# A nanobody against a Streptomyces peptidoglycan binding-like domain

The target is a peptidoglycan binding-like domain-containing protein from Streptomyces, and the sequence shown may be just one domain of it.

Target sequence: MPTSPASRTTPAVAPVLRRGDHGPQVAELQLRLWQLDLYDGRVDGVYTRTVEDAVRSYQLARGIGDDTLGVYGAATRASLESETSEP

The binder is a nanobody (VHH) of 118 residues.

Starting design: QVQLVESGGGLVQPGGSLRLSCVDSRSSSSIYSRNWYRQAPGKERELVAALFPFDLTAYADSVKGRFTISRDNAKNTVYLQMRDLKPEDTAVYYCNLRDQRSGENTPWGQGTQVTVSS

The predicted pose of the binder on its target:
């Protein structure tokens, strides 16, 4: 039986997302990138090469140096969430 | 193939509310996004609201905070709840579905007219 799910975990434990990942967090990323016209593909929750390219473009446009290019880490997430609407 | 059937439009005064409906058996599947568009006379059809997999949503800036997209899977129905309607919301409203794996969209239906006038 599961113990208390991570629902009590603070946002500081937000996952890093990268090529090959899937799920609702990737779908949210896709929609936030879509809001900035950086992603026009499907919102299926799959971190494809297209998503990776969009994340890289975003990071370069915003001068984000603390995350690996094409990897959606904490610095990139904080920046993207600050300028997009929660989907 | 078969277009969806929109309903629930009508004439309302500014500040009024309407709820649009769209019925299709595919709308209950998690691989589809459910989309509402509108087209005013002389303008291009524009996306108004979308309900994506994982219940994520997107809205046009002009309707954020006023419109809410939702679904009732038991009825195979997608809704657009419109509140605080303005004359600029006057348009024919259309729904369609998009298969998120293939990118294919359902064809347009006849739409439902929404007119906001005093």
């Amino acid at each position: 039986m599961p113990t208390s799910p991570a629902s009590r975990t603070t946002p500081a434990v937000a996952p890093v997302l990268r090529r090959g990942d899937h799920g609702p967090q990737v779908a949210e990323l896709q929609l936030r990138l879509w809001q900035l016209d950086l992603y026009d593909g499907r919102v299926d929750g799959v971190y494809t090469r297209t998503v990776e390219d969009a994340v890289r473009s975003y990071q370069l446009a915003r001068g984000i140096g603390d995350d690996t290019l094409g990897v959606y880490g904490a610095a990139t997430r904080a920046s993207l969430e600050s300028e997009t609407s929660e989907p | 193939q078969v277009q969806l059937v929109e309903s629930g439009g009508g004439l309302v005064q500014p500040g009024g509310s309407l709820r649009l409906s769209c019925v299709d058996s595919r709308s209950s599947s998690s691989i589809y996004s459910r989309n509402w568009y509108r087209q005013a006379p002389g303008k291009e059809r524009e996306l108004v609201a979308a309900l994506f997999p994982f219940d994520l949503t997107a809205y046009a800036d002009s309707v954020k905070g006023r419109f809410t997209i939702s679904r009732d899977n038991a009825k195979n129905t997608v809704y657009l709840q419109m509140r605080d309607l303005k004359p600029e919301d006057t348009a024919v409203y259309y729904c369609n579905l998009r298969d998120q794996r293939s990118g294919e969209n359902t064809p347009w239906g006849q739409g439902t007219q929404v007119t906001v006038s005093s």

Both chains are numbered sequentially, without an antibody numbering scheme. The site on the target combines helical residues from Pro24 to Gln35, a loop from Asp40 to Gly45, and Ser85 and Pro87 near the C-terminus. All structures and binding effects described here are computed, not measured. The starting design, which the modelling cannot place reliably on the target, is the initial running best.

## The CDR2 and CDR3 loops

Round 1 makes the mutation Gln100→Lys in the binder's CDR3, where the old residue has no assignable contacts. In the Gln100→Lys variant, the predicted interaction with the target is weakened. The placement stays uncertain, so the effect of the added positive charge cannot be traced to any partner.

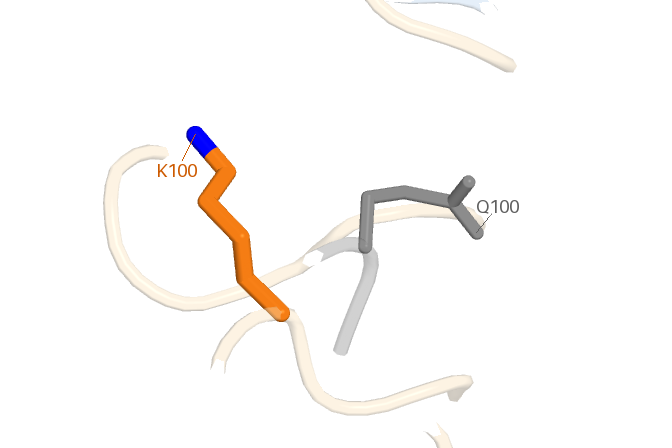
Gln100→Lys, with the old binder laid onto the new pose and no target residue near enough to draw; close-ups show old side chains gray, new ones orange and target residues blue. These views use one predicted model apiece and draw its polar contacts as dashes; some don't hold up in repeat predictions, and the text doesn't count them.

Round 2 tries Phe52→Val in CDR2, again at a residue without known partners. Engineered into the running best, the mutation is predicted to loosen binding. No dependable pose emerges. Valine offers less nonpolar surface than an aromatic ring, but there are no reliable contacts to confirm that explanation.

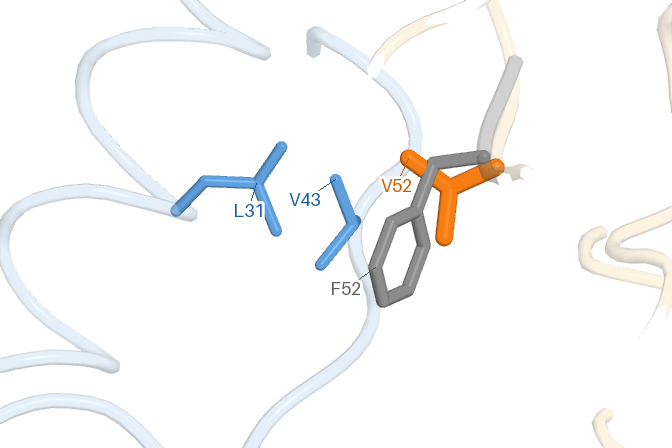
Phe52→Val, shown with target Leu31 and Val43.

Round 3 introduces Leu56→Asp, exchanging a hydrophobic CDR2 side chain, also unplaced, for an acidic one. On this prediction, Leu56→Asp would make binding weaker. The arrangement of the complex is still unresolved and leaves the cause open.

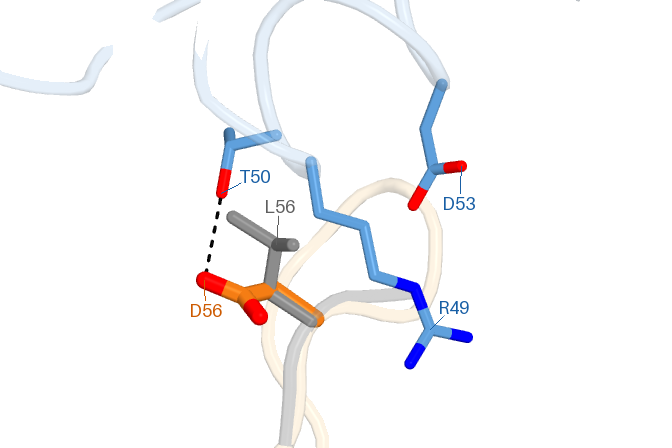
Leu56→Asp, with the old binder laid onto the new pose and target Arg49, Thr50 and Asp53 drawn.

Round 4 turns to Gly103→Leu in CDR3, where the glycine has neither a side chain nor any established contact. In the Gly103→Leu variant, the modelled interaction is strengthened. The binder now has a credible pose, with Leu103 resting against target Gly41 and Arg42. A glycine leaves the target's backbone accessible, and an arginine has a nonpolar stem, so the pair plausibly offers a surface for leucine to cover. The variant becomes the running best.

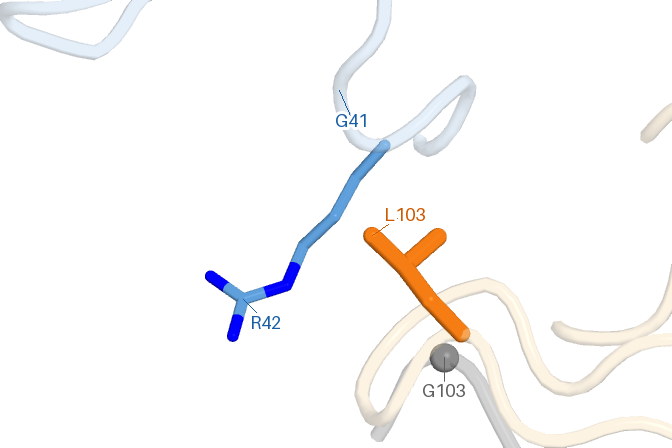
Gly103→Leu, shown with target Gly41 and Arg42.

## Position 32 in CDR1

Round 5 makes Tyr32→Asn, replacing a binder ring that has no consistent contact with the target. Introduced into the running best, the mutation is predicted to tighten binding greatly. Asn32 forms a hydrogen bond to the backbone of target Val43, and binder Pro53 now packs against the same valine. A short amide seems well suited to reach an exposed backbone group while letting the neighbouring loop come close. Asn32 is carried forward alongside Leu103.

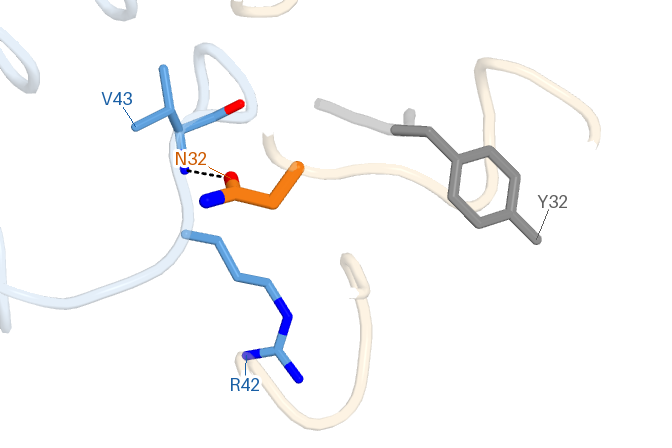
Tyr32→Asn, shown with target Arg42 and Val43.

Round 6 tests Asn32→Phe, changing the residue that bonds to the target's Val43 backbone. On this prediction, Asn32→Phe would make binding much weaker. Phe32 finds no lasting partner, and binder Pro53 leaves Val43, although binder Gln100 now touches it. Phenylalanine has no side-chain group to supply the hydrogen bond. Since tyrosine also fares poorly despite its hydroxyl, the position probably needs polarity at the right reach. Asn32 stays.

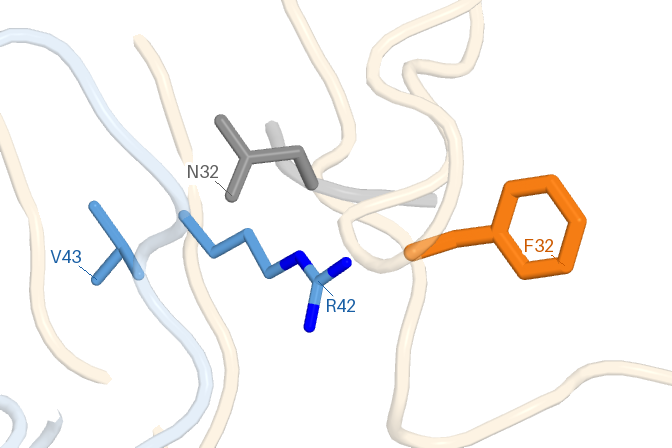
Asn32→Phe, shown with target Arg42 and Val43.

## Side chains facing the target's helix and loop

Round 7 adds a hydroxyl with Phe52→Tyr. In the running best, this binder ring lies against target Leu31 and Val43. In the Phe52→Tyr variant, the computed interaction is weakened. Tyr52 touches the same residues, so the contacts alone do not explain the loss. One possibility is that the hydroxyl is poorly accommodated among nonpolar neighbours. Taken with the earlier valine, the result suggests a preference for a plain hydrophobic ring.

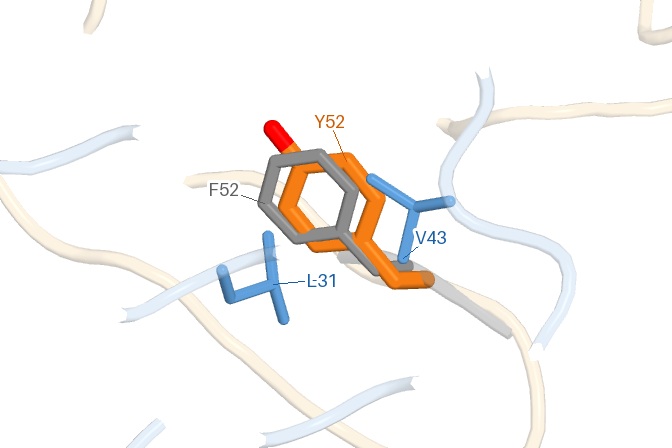
Phe52→Tyr, shown with target Leu31 and Val43.

Round 8 enlarges the binder residue covering target Gly41 and Arg42, with Leu103→Trp. Engineered into the running best, the mutation is expected to leave binding about the same. Trp103 lies on the same pair. This patch appears to reward a hydrophobic side chain over glycine and to be open enough for a large one, with no clear return on the extra bulk. Leu103 is retained.

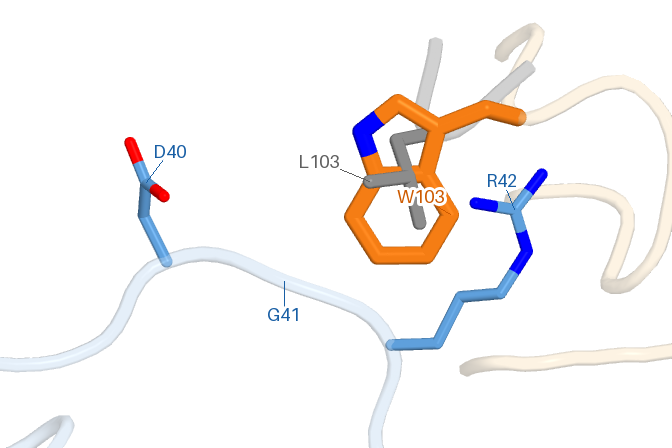
Leu103→Trp, shown with target Asp40, Gly41 and Arg42.

Round 9 makes Phe54→Ile in CDR2, where the phenylalanine sits against target Gly23, Pro24 and Ala27. On this prediction, Ile54 would make binding far weaker. The binder can no longer be placed with confidence. These small target residues likely form a shallow surface that a flat ring covers better than a branched side chain does.

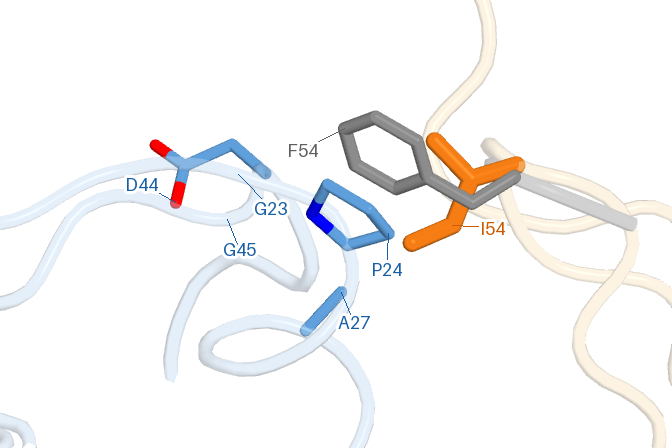
Phe54→Ile, with the variant laid onto the earlier design's pose and target Gly23, Pro24, Ala27, Asp44 and Gly45 drawn.

Round 10 brings Arg98→Ser to CDR3. The binder's arginine forms a hydrogen bond to the backbone of target Asp40. In the Arg98→Ser variant, the predicted interaction is weakened. Ser98 keeps no regular contact with the target. Serine can also donate a hydrogen bond, but it is probably too short to span the gap. Arg98 remains.

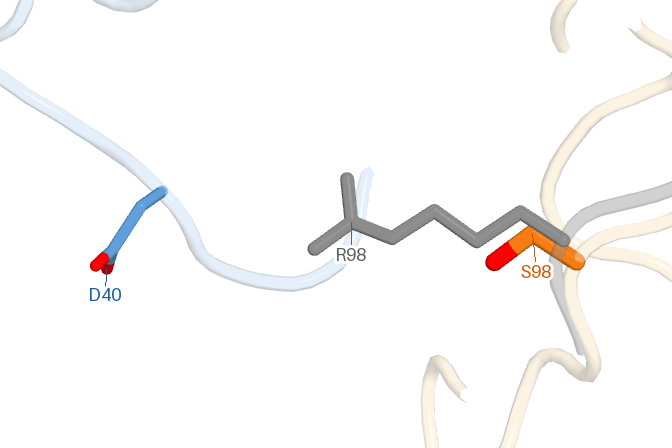
Arg98→Ser, shown with target Asp40.

Round 11 tries Phe54→Leu at the binder ring that meets target Gly23, Pro24 and Ala27. Built into the running best, the mutation is predicted to loosen binding severely. As with isoleucine, the pose becomes uncertain. Leucine branches farther from the backbone than isoleucine does, so their shared result suggests that the missing ring matters more than the branch point. Hydrophobicity alone seems insufficient, and Phe54 is kept.

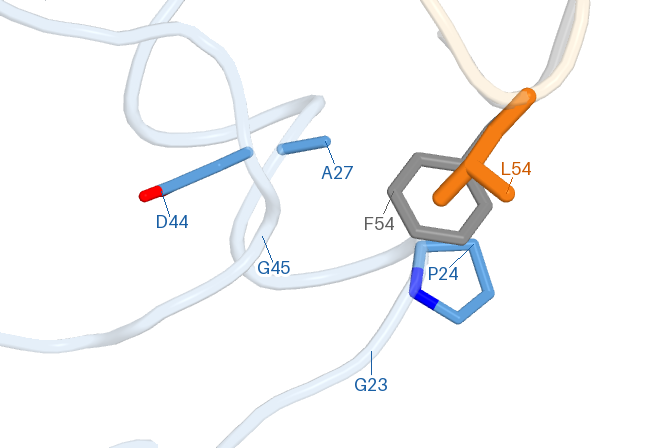
Phe54→Leu, with the variant laid onto the earlier design's pose and target Gly23, Pro24, Ala27, Asp44 and Gly45 drawn.

## CDR2 and the neighbouring CDR1

Round 12 makes Ala58→Phe in CDR2, where the alanine touches target Trp34. On this prediction, Ala58→Phe would make binding stronger. Phe58 reaches both Trp34 and Gln35. Elsewhere, binder Phe52 gains contact with Trp34 and binder Phe54 with target Asp44, while binder Leu56 parts from target Glu28. The larger side chain likely covers more of the tryptophan, and the accompanying adjustment of CDR2 may contribute. Phe58 joins Asn32 and Leu103 in the running best.

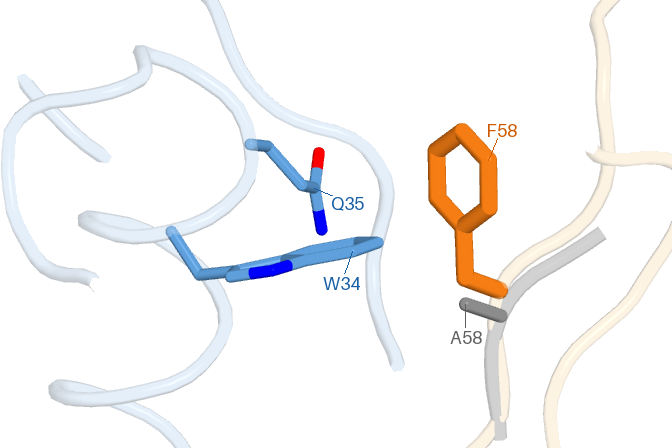
Ala58→Phe, shown with target Trp34 and Gln35.

Round 13 returns to the binder residue bonded to the target's Val43 backbone, with Asn32→Ile. In the Asn32→Ile variant, the modelled interaction is greatly weakened. Ile32 has no persistent contact, and the effect spreads to CDR3: Gln100 loses its backbone hydrogen bond to target Arg42, and Leu103 leaves target Gly41 and Arg42. Binder Leu56 regains target Glu28. The asparagine, which is kept, may therefore help hold the whole target loop against the binder.

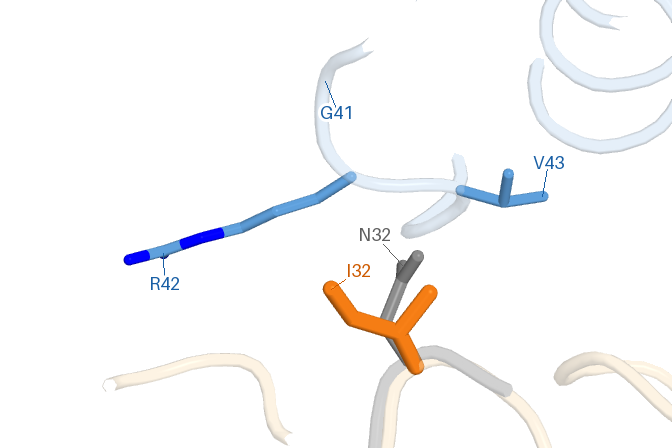
Asn32→Ile, shown with target Gly41, Arg42 and Val43.

Round 14 tests Pro53→Leu in CDR2, where the proline packs against target Val43. Engineered into the running best, the mutation is expected to loosen binding. Leu53 meets target Asp44 instead, and binder Phe54 loses that contact. Binder Asn32 now packs against Val43, and binder Leu56 against target Glu28. Proline restricts the backbone and may set the turn between the flanking phenylalanines, which a longer, more flexible leucine would disturb. Pro53 stays.

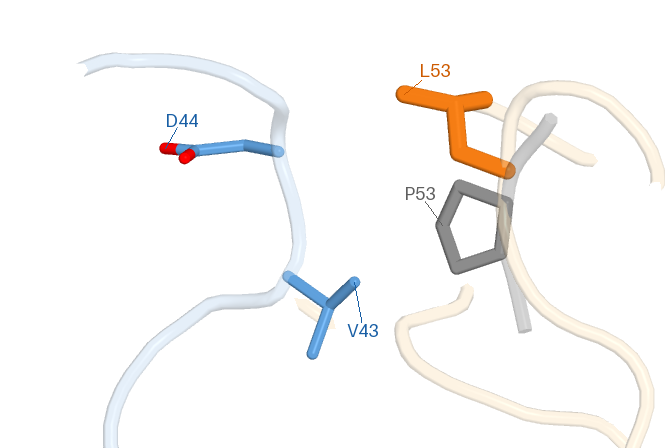
Pro53→Leu, shown with target Val43 and Asp44.

Round 15 makes Asn32→Leu, swapping the amide that bonds to the target's Val43 backbone for a hydrocarbon of similar shape. On this prediction, Leu32 would make binding much weaker. The complex no longer has a trustworthy pose. Because leucine is close to asparagine in size, this comparison points to the amide's hydrogen bonding as the important feature, beyond simply being smaller than an aromatic ring.

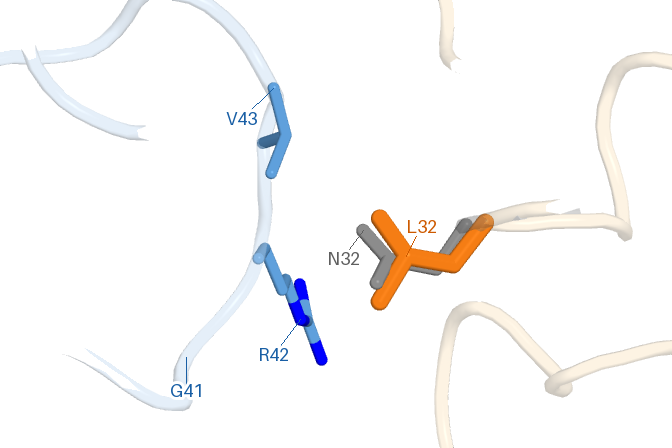
Asn32→Leu, shown with target Gly41, Arg42 and Val43.

Round 16 tries Phe52→Trp, at a binder residue now in contact with target Leu31, Trp34 and Val43. In the Phe52→Trp variant, the predicted interaction is sharply weakened. The binder's placement becomes unreliable. With valine, tyrosine and tryptophan all faring worse than phenylalanine, this space seems closely fitted: valine would underfill it, and the larger rings would crowd it or bury a polar group.

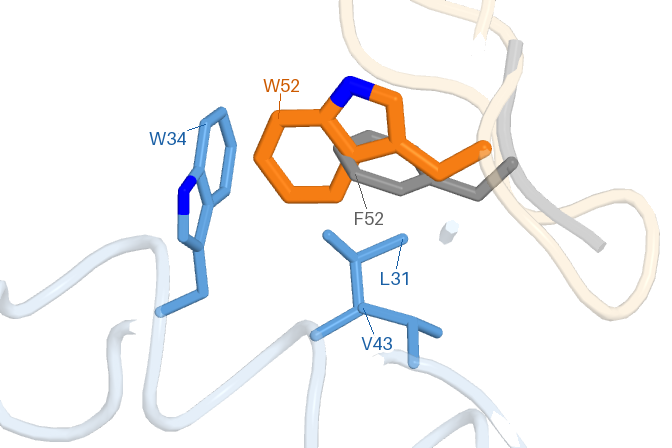
Phe52→Trp, with the variant laid onto the earlier design's pose and target Leu31, Trp34 and Val43 drawn.

## The assembled interface

The best design overall comes from round 12 and carries Tyr32→Asn, Ala58→Phe and Gly103→Leu. It is predicted to bind far better than the start, and its modelled interface is well defined.

Final design: QVQLVESGGGLVQPGGSLRLSCVDSRSSSSINSRNWYRQAPGKERELVAALFPFDLTFYADSVKGRFTISRDNAKNTVYLQMRDLKPEDTAVYYCNLRDQRSLENTPWGQGTQVTVSS

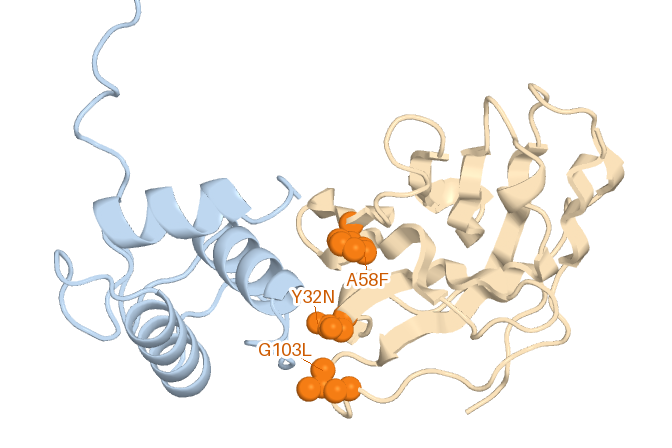
The whole final complex, with the target pale blue, the binder pale orange and the side chains that differ from the start as orange spheres.

On the target's helical face, the predictions favor hydrophobic cover from CDR2, with specific shapes. Binder Phe52 fits among Leu31, Trp34 and Val43, Phe54 lies over Pro24, Ala27 and Asp44, and Phe58 covers Trp34 and Gln35. Binder Pro53 meets Val43, and Leu56 meets Ala27, Leu31 and Pro87. In the framework, Leu47 touches target Trp34 and Lys64 forms a hydrogen bond to target Ser85, though neither is tested by mutation.

Along the target's loop, the predictions favor hydrogen bonds involving the backbone. These call for a short amide at binder position 32 for Val43 and a long donor such as arginine at 98 for Asp40, with Gln100 adding a backbone bond to Arg42. Position 103 benefits from a hydrophobic side chain over Gly41 and Arg42, and leucine and tryptophan serve about equally.

The predictions disfavor aromatic or aliphatic residues at 32, smaller or larger substitutes for Phe52, aliphatic replacements for Phe54, leucine at 53 and serine at 98. Aspartate at 56 and lysine at 100 also look unfavorable, although they are tried only before the binder has a reliable pose.